# A nanobody against a TrmB domain, mutation by mutation

The surface this nanobody covered in the models had a helix on one side, a strand on the other and loop residues in between. It was rich in acidic side chains, with small polar and nonpolar ones among them. The target was a protein containing the N-terminal domain of the transcription regulator TrmB, and the sequence used may be just one domain of it.

Target sequence: MSDTPEMSDLLDAEDPRFQQVLSCVFGIKTHESRTYLTLLDHPGSTVAELADVLDRDRSNINRSLTTLIEKGLAERERRLLDSGGYIYQYTGTELPEAKSMLHDALDEWVERVHRSIDDYGEEAAS

Starting nanobody: QVQLQESGGGLVQAGGSLRLSCAASGNIDSINVMGWYRQAPGKERELVAGISSKGRTFYADSVKGRFTISRDNAKNTVYLQMNSLKPEDTAVYYCAVTLLPNRPLGRSNAYWGQGTQVTVSS

Predicted structure:
């Protein structure tokens, strides 16, 4: 059982919601998309603050943030505390740019699918 | 490894126009997204506009309809045409580029210019 929606889930939906589009196109889990959208409303949040807002444990939020950073949807900044330790503060990629990234990713998917369709049967001699 | 040269800032009356330019040099074959951020005194740096290597543009809501971004890939130069300027547009404007595909212009992902001052008087 996958936490990551598939393209077939979008095709079955009459009106796909933005969160579903995020998950399918970037290949991230539903709760990871929710974490991103929450981070847009709470820029500069720590793992603890996000865990509080989302009512999830810190280890799950930390894994989600790692995935979001890998996908280019979030970034972090290390901040030195007066006590001498460090915390990380997170910001989400601003929505206008994230939408541009979604459009480009979808276009690349479509192009690759078209190429795969066109390539089938052309290399029968190899 | 990328150097950015900004130009075009200055003082202008409200309702006026300015055009910013930012030319990239150095290891430019990998440039992907180019764009602009701005920072007013006492405020955080914020996105203004960006343009991908495929030409897709995006804008902050506060400037949509007034600002137009474009790029000349042959010169590796990005332009920001700023029309109908308001005193609220007063800020230092920073050129930004990223080299990796699918990486945004975020503060840690980008190479930054030195900034150019734009001042809009009322």
């Amino acid at each position: 059982m996958s936490d990551t929606p598939e393209m077939s889930d979008l095709l079955d939906a009459e009106d796909p919601r933005f969160q579903q589009v995020l998950s399918c196109v970037f290949g991230i889990k539903t709760h990871e998309s929710r974490t991103y959208l929450t981070l847009l409303d709470h820029p500069g949040s720590t793992v603890a603050e996000l865990a509080d807002v989302l009512d999830r444990d810190r280890s799950n939020i930390n894994r989600s943030l790692t995935t979001l950073i890998e996908k280019g949807l979030a970034e972090r900044e290390r901040r030195l505390l007066d006590s001498g330790g460090y915390i990380y503060q997170y910001t989400g990629t601003e929505l206008p740019e994230a939408k541009s990234m979604l459009h480009d990713a979808l276009d690349e998917w479509v192009e690759r699918v078209h190429r795969s369709i066109d390539d089938y049967g052309e290399e029968a001699a190899s | 490894q990328v150097q950015l040269q900004e130009s075009g800032g200055g003082l202008v009356q409200a309702g006026g126009s300015l055009r910013l330019s930012c030319a990239a040099s150095g290891n430019i074959d990998s440039i992907n997204v180019m764009g602009w951020y701005r920072q007013a005194p006492g405020k955080e740096r914020e996105l203004v506009a960006g343009i991908s290597s495929k030409g897709r543009t995006f804008y902050a809501d506060s400037v949509k309809g007034r600002f137009t971004i474009s790029r000349d890939n042959a010169k590796n130069t990005v332009y920001l045409q700023m029309n109908s300027l308001k005193p609220e547009d007063t800020a230092v404007y920073y050129c930004a580029v990223t080299l990796l595909p699918n990486r945004p212009l975020g503060r840690s992902n980008a190479y930054w210019g030195q900034g150019t001052q734009v001042t809009v008087s009322s």

Residues are numbered sequentially along each chain, without an antibody numbering scheme. All structures here were generated by a model and all binding effects were predicted from them, so nothing was measured.

At the start, the binder's CDR2 lay along the target helix. Its Phe58 rested on Pro96, Glu97 and Ser100, while its Lys54 and Arg56 reached acidic residues farther along. CDR3 ran across the target's Gly72 and Thr93 to the strand at Glu75, and framework residue Leu47 leaned on the target's Glu94 and Pro96.

Each variant was made from, and compared with, the best design up to that point, called the parent sequence. Mutations always refer to the nanobody.

## CDR3 and CDR2 beside the helix

With Asn102Lys in CDR3, predicted binding was much weaker. The asparagine had only grazed the target's Glu108. A lysine might have been expected to pair with that acid, but the variant could not be placed reliably on the target. One possibility is that a long side chain did not suit this part of the loop.

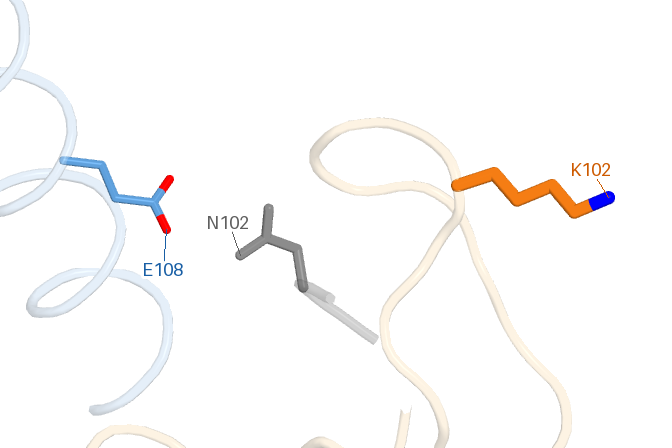
Asn102Lys is overlaid on the parent's pose near target Glu108, with the old side chain in gray, the new one in orange and target residues in blue. In every panel, a dashed line is a polar contact in that particular model; only those that persist from model to model count as bonds in the text.

Phe58Val and Tyr59Phe, made together in CDR2, greatly reduced predicted binding. Phe58 had covered the target's Pro96, Glu97 and Ser100, whereas Tyr59 only brushed Pro96. No dependable pose emerged. Shrinking the ring to a valine seemed the likelier cause, although this variant could not separate the mutations.

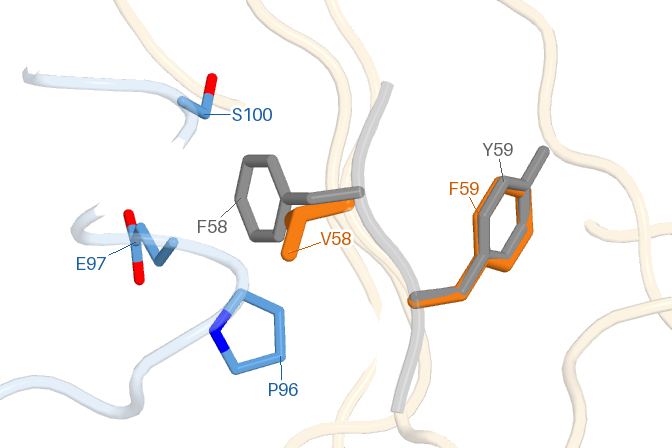
Phe58Val and Tyr59Phe are overlaid on the parent's pose, with target Pro96, Glu97 and Ser100.

Phe58Asn, on its own, also made predicted binding far weaker, and the model again found no convincing arrangement. A flat aromatic ring can lie against a proline and the carbon atoms of neighboring side chains. The small, polar asparagine probably could not cover that patch of the helix in the same way.

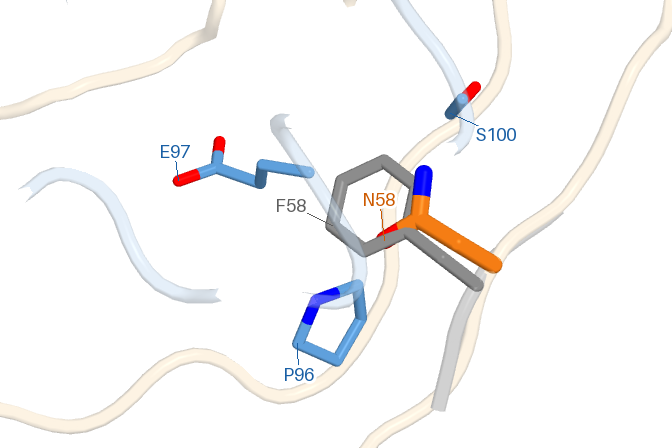
Phe58Asn is shown beside target Pro96, Glu97 and Ser100.

Back in CDR3, Asn102Ile caused the modelled interface to deteriorate. The isoleucine made no lasting contact with the target, and the nanobody shifted. Its Leu47 gained a backbone hydrogen bond to target Glu94, and its Pro104 settled against Lys71. However, the salt bridge from binder Lys54 to target Glu108 was lost, as were the hydrogen bonds from binder Arg103 to the Glu70 backbone and from the binder's Leu105 backbone to Glu97. A bulky, branched residue may have distorted the loop while offering nothing in return.

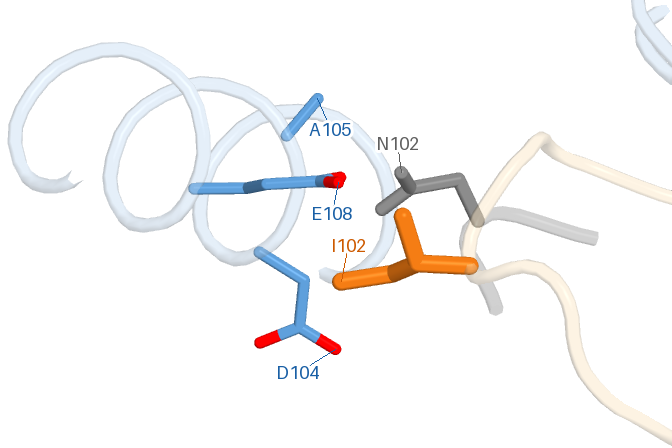
Asn102Ile is shown with the parent overlaid on the new pose, near target Asp104, Ala105 and Glu108.

Tyr59Trp left predicted binding essentially unchanged. Like the tyrosine, the tryptophan made only glancing contact with the target's Pro96, which suggested that this CDR2 position had little part in the interface. Elsewhere, binder Arg103 lost its hydrogen bond to the target's Glu70 backbone at no evident cost. The parent sequence kept its tyrosine.

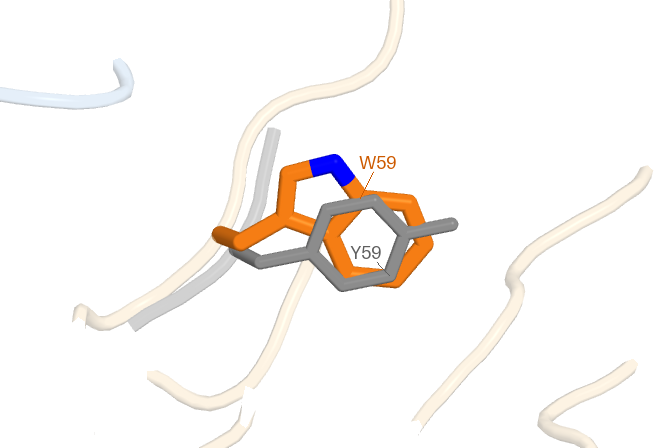
Tyr59Trp is shown with no target residue close enough to be drawn.

## CDR3 across the target's loops

Predicted binding dropped sharply with Arg103Asn. The arginine had reached the backbone of target Glu70, and with asparagine the complex had no reliable pose. That hydrogen bond was an incomplete explanation, since Tyr59Trp had lost it harmlessly. The arginine's length, or its positive charge near an acidic surface, may have mattered more.

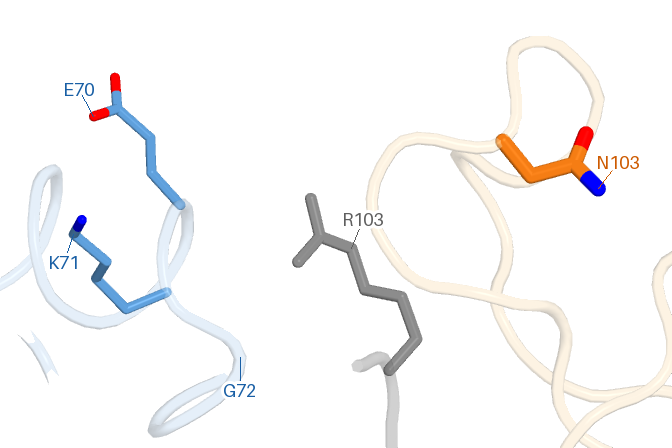
Arg103Asn is overlaid on the parent's pose, near target Glu70, Lys71 and Gly72.

The combination of Pro104Asn and Leu105Tyr reduced predicted binding severely. Pro104 had nestled among the target's Gly72, Thr93, Glu97 and Met101. Leu105 had lain against Glu97 and hydrogen-bonded to it through its backbone. The model could not settle on a position for the variant. Removing the proline's rigid, nonpolar ring could have been responsible, as could crowding by the tyrosine, and neither was tested alone.

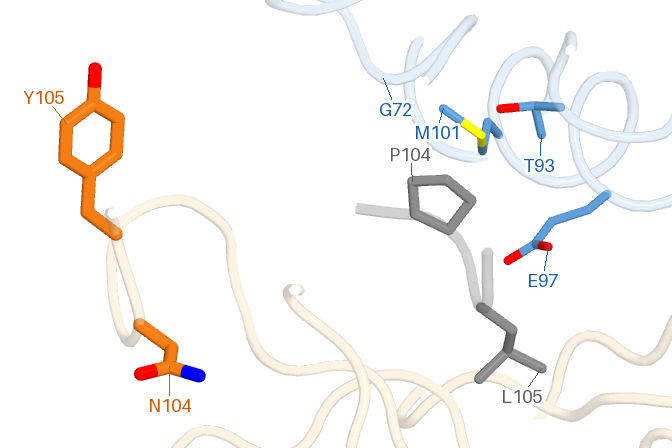
Pro104Asn and Leu105Tyr are overlaid on the parent's pose, with target Gly72, Thr93, Glu97 and Met101.

Asn102Gly improved predicted binding. The asparagine's faint touch on target Glu108 disappeared, and the glycine made no steady contact of its own. Next door, binder Arg103 moved its hydrogen bond from the target's Glu70 backbone to that of Ile69. Since lysine and isoleucine had both fared worse than asparagine, the loop may have needed room or backbone freedom here, and glycine offers both. This variant became the parent sequence.

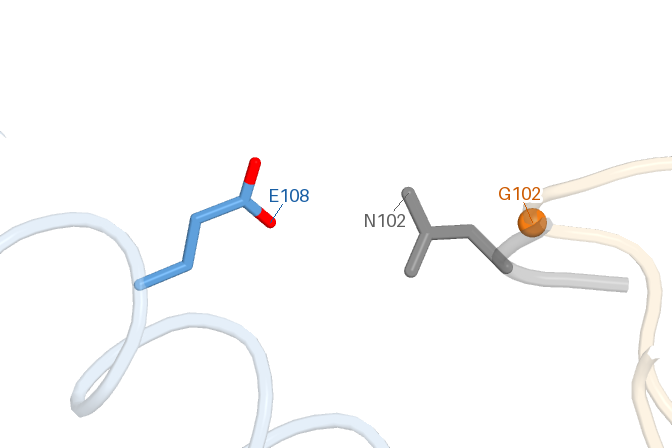
Asn102Gly is shown near target Glu108.

## The helix face and the strand

Phe58His in CDR2, paired with Ser108Lys in CDR3, gave much weaker predicted binding and no trustworthy pose. Phe58 had covered the target's Pro96, Glu97 and Ser100, while binder Ser108 had held target Glu75 through a backbone hydrogen bond. Histidine is a smaller, more polar ring, and lysine is far longer than serine, so either could have been at fault. Adding positive charge near the acidic strand did not rescue the pair.

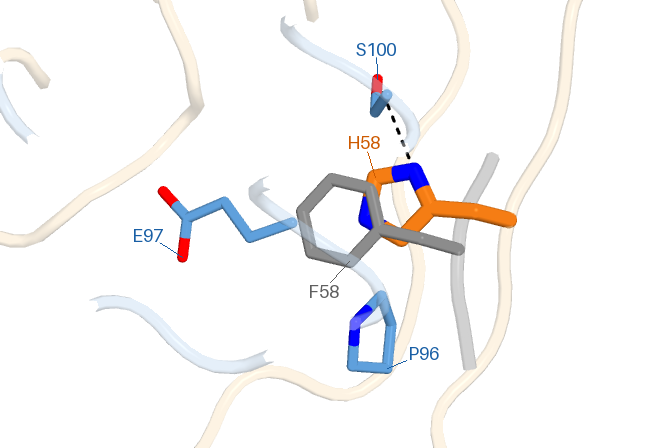
Phe58His is shown beside target Pro96, Glu97 and Ser100.

The modelled interface improved with Ser52Leu in CDR2. In the parent, the serine had hydrogen-bonded to target Asp104, whereas the leucine rested against target Ser100. New backbone hydrogen bonds formed from binder Thr57 to target Ser100 and from binder Asn109 to target Glu75. Binder Lys54 gave up its packing on Asp104 and its salt bridge with Glu108. A closer nonpolar fit against the helix, together with the new backbone bonds, apparently outweighed those losses. Leu52 joined Gly102 in the parent sequence.

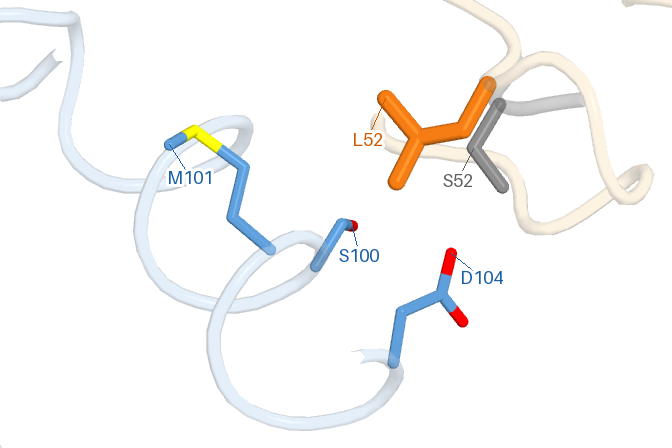
Ser52Leu is shown with target Ser100, Met101 and Asp104.

Leu100Gly and Ser108Val, both in CDR3, together made predicted binding stronger. Binder position 100 had no consistent target contact before or after. Val108 kept the serine's backbone hydrogen bond to target Glu75 and added packing against Glu75 and Glu77, and the neighboring Asn109 now leaned on Glu75 too. Valine favors an extended backbone and can sit against the carbon stems of glutamates, which made it a plausible contributor. The glycine could also have helped by changing the loop's shape, so the credit stayed with the pair. Both were carried forward.

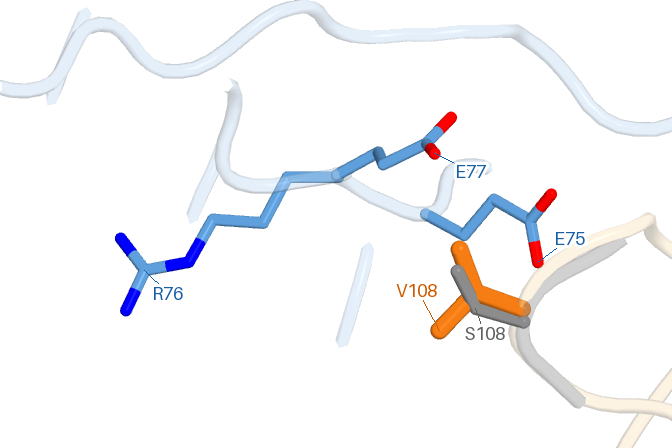
Ser108Val is shown against target Glu75, Arg76 and Glu77.

## Charged and aromatic residues along the interface

Arg56Tyr in CDR2 reduced predicted binding. The arginine had lain along the target's Ser100, His103 and Asp104 and formed salt bridges with Asp104 and Asp107. Tyrosine packed against His103, Asp104 and Asp107 and hydrogen-bonded to Asp107, but a neutral ring cannot form salt bridges. Binder Asn109 also lost its packing on target Glu75. This acidic stretch of helix seemed to prefer a positive partner.

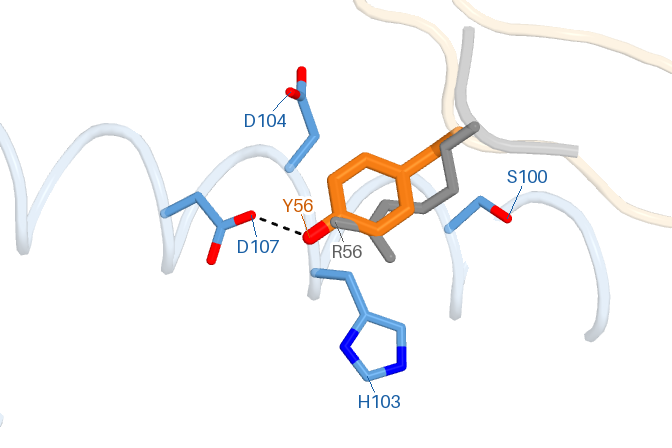
Arg56Tyr is shown with target Ser100, His103, Asp104 and Asp107.

When Lys54Glu was combined with Phe58His, predicted binding fell steeply and the pose became uncertain. By then binder Lys54 was only skimming target Asp104, but a glutamate there would have brought like charges together. The histidine again removed the phenyl ring from the target's Pro96, Glu97 and Ser100. Both explanations were reasonable, and the variant did not distinguish them.

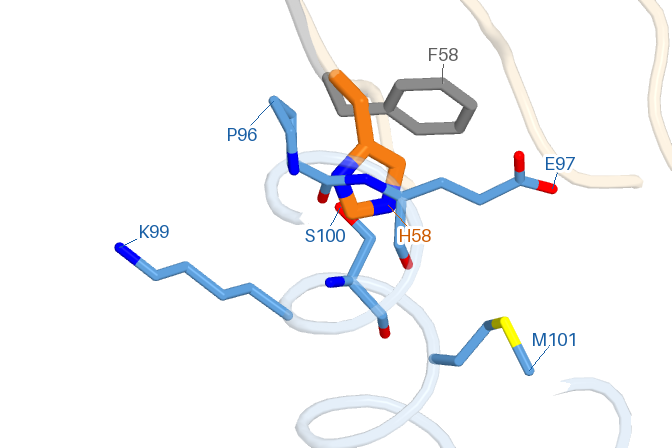
Phe58His is overlaid on the parent's pose, with target Pro96, Glu97, Lys99, Ser100 and Met101.

After Arg107Lys in CDR3, predicted binding was about the same. The lysine preserved both the arginine's backbone hydrogen bond to target Glu75 and its salt bridge with Glu77. Either long, positive side chain appeared able to serve here, and the parent sequence retained arginine.

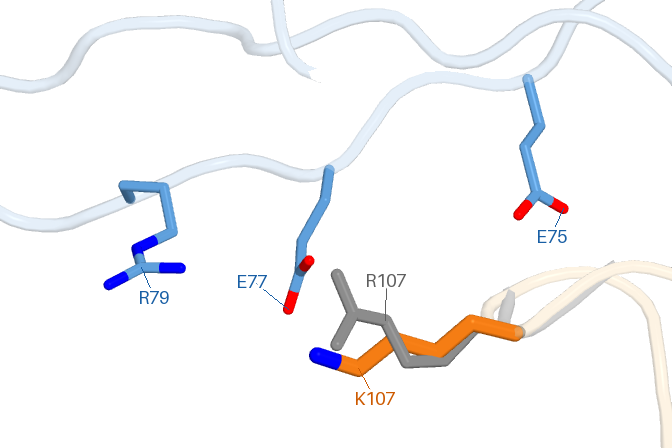
Arg107Lys is shown near target Glu75, Glu77 and Arg79.

Phe58Leu weakened predicted binding greatly. Leucine kept the position nonpolar, yet the model could no longer place the nanobody with confidence. Taken with Phe58Asn, this suggested that the patch formed by the target's Pro96, Glu97 and Ser100 needed the breadth and flatness of the ring as well as its hydrophobicity.

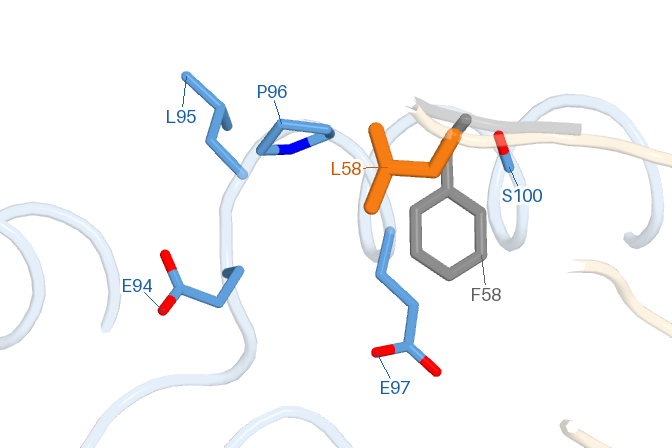
Phe58Leu is overlaid on the parent's pose, with target Glu94, Leu95, Pro96, Glu97 and Ser100.

Leu52Tyr with Phe58Tyr also led to far weaker predicted binding, without a credible pose. Both original residues had pressed on target Ser100, with Phe58 extending over Pro96 and Glu97. A larger ring at 52 may have crowded the helix, or the added hydroxyl at 58 may have lacked room or a partner. The pair left open whether tyrosine at 58 alone would be tolerated.

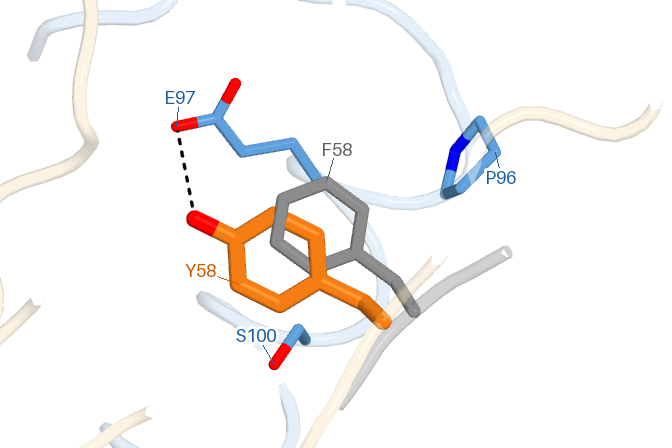
Phe58Tyr is shown beside target Pro96, Glu97 and Ser100.

## The assembled interface

The best design overall carried Ser52Leu, Leu100Gly, Asn102Gly and Ser108Val. Its predicted binding was far stronger than that of the starting nanobody, and its interface was modelled with confidence.

Final nanobody: QVQLQESGGGLVQAGGSLRLSCAASGNIDSINVMGWYRQAPGKERELVAGILSKGRTFYADSVKGRFTISRDNAKNTVYLQMNSLKPEDTAVYYCAVTLGPGRPLGRVNAYWGQGTQVTVSS

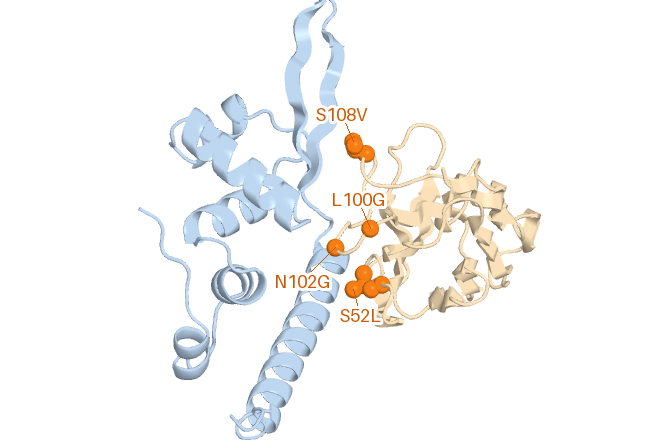
The whole final complex is shown with the target in pale blue, the binder in pale orange and the side chains that differ from the start as orange spheres.

## What this target wants from a binder

Along the helix, the predictions favor phenylalanine at binder position 58, lying over the target's Pro96, Glu97 and Ser100. They also favor leucine at 52 against Ser100, and arginine at 56 to pair with Asp104 and Asp107. The binder's Leu47 and the backbone of its Thr57 supported this side of the modelled interface.

Across the loops, they favor keeping binder Pro104 and Leu105, which met the target's Gly72, Thr93 and Glu97, though these were only changed together. Arginine was preferred to asparagine at binder position 103, even though it was not among the final design's main contacts. Glycine was the best residue tried at 102.

At the strand, they favor backbone hydrogen bonds from binder positions 107 to 109 to target Glu75, with arginine or lysine at 107 facing Glu77. Valine at 108 packed on both glutamates and was favored in combination with glycine at 100.

The predictions argue against replacing the binder's Phe58 with a smaller or nonaromatic residue, putting a long or branched side chain at 102, or giving up the arginines at 56 and 103 for neutral residues. Even on this acidic surface, they favor positive charge at particular positions, with close nonpolar packing and backbone hydrogen bonds carrying much of the rest.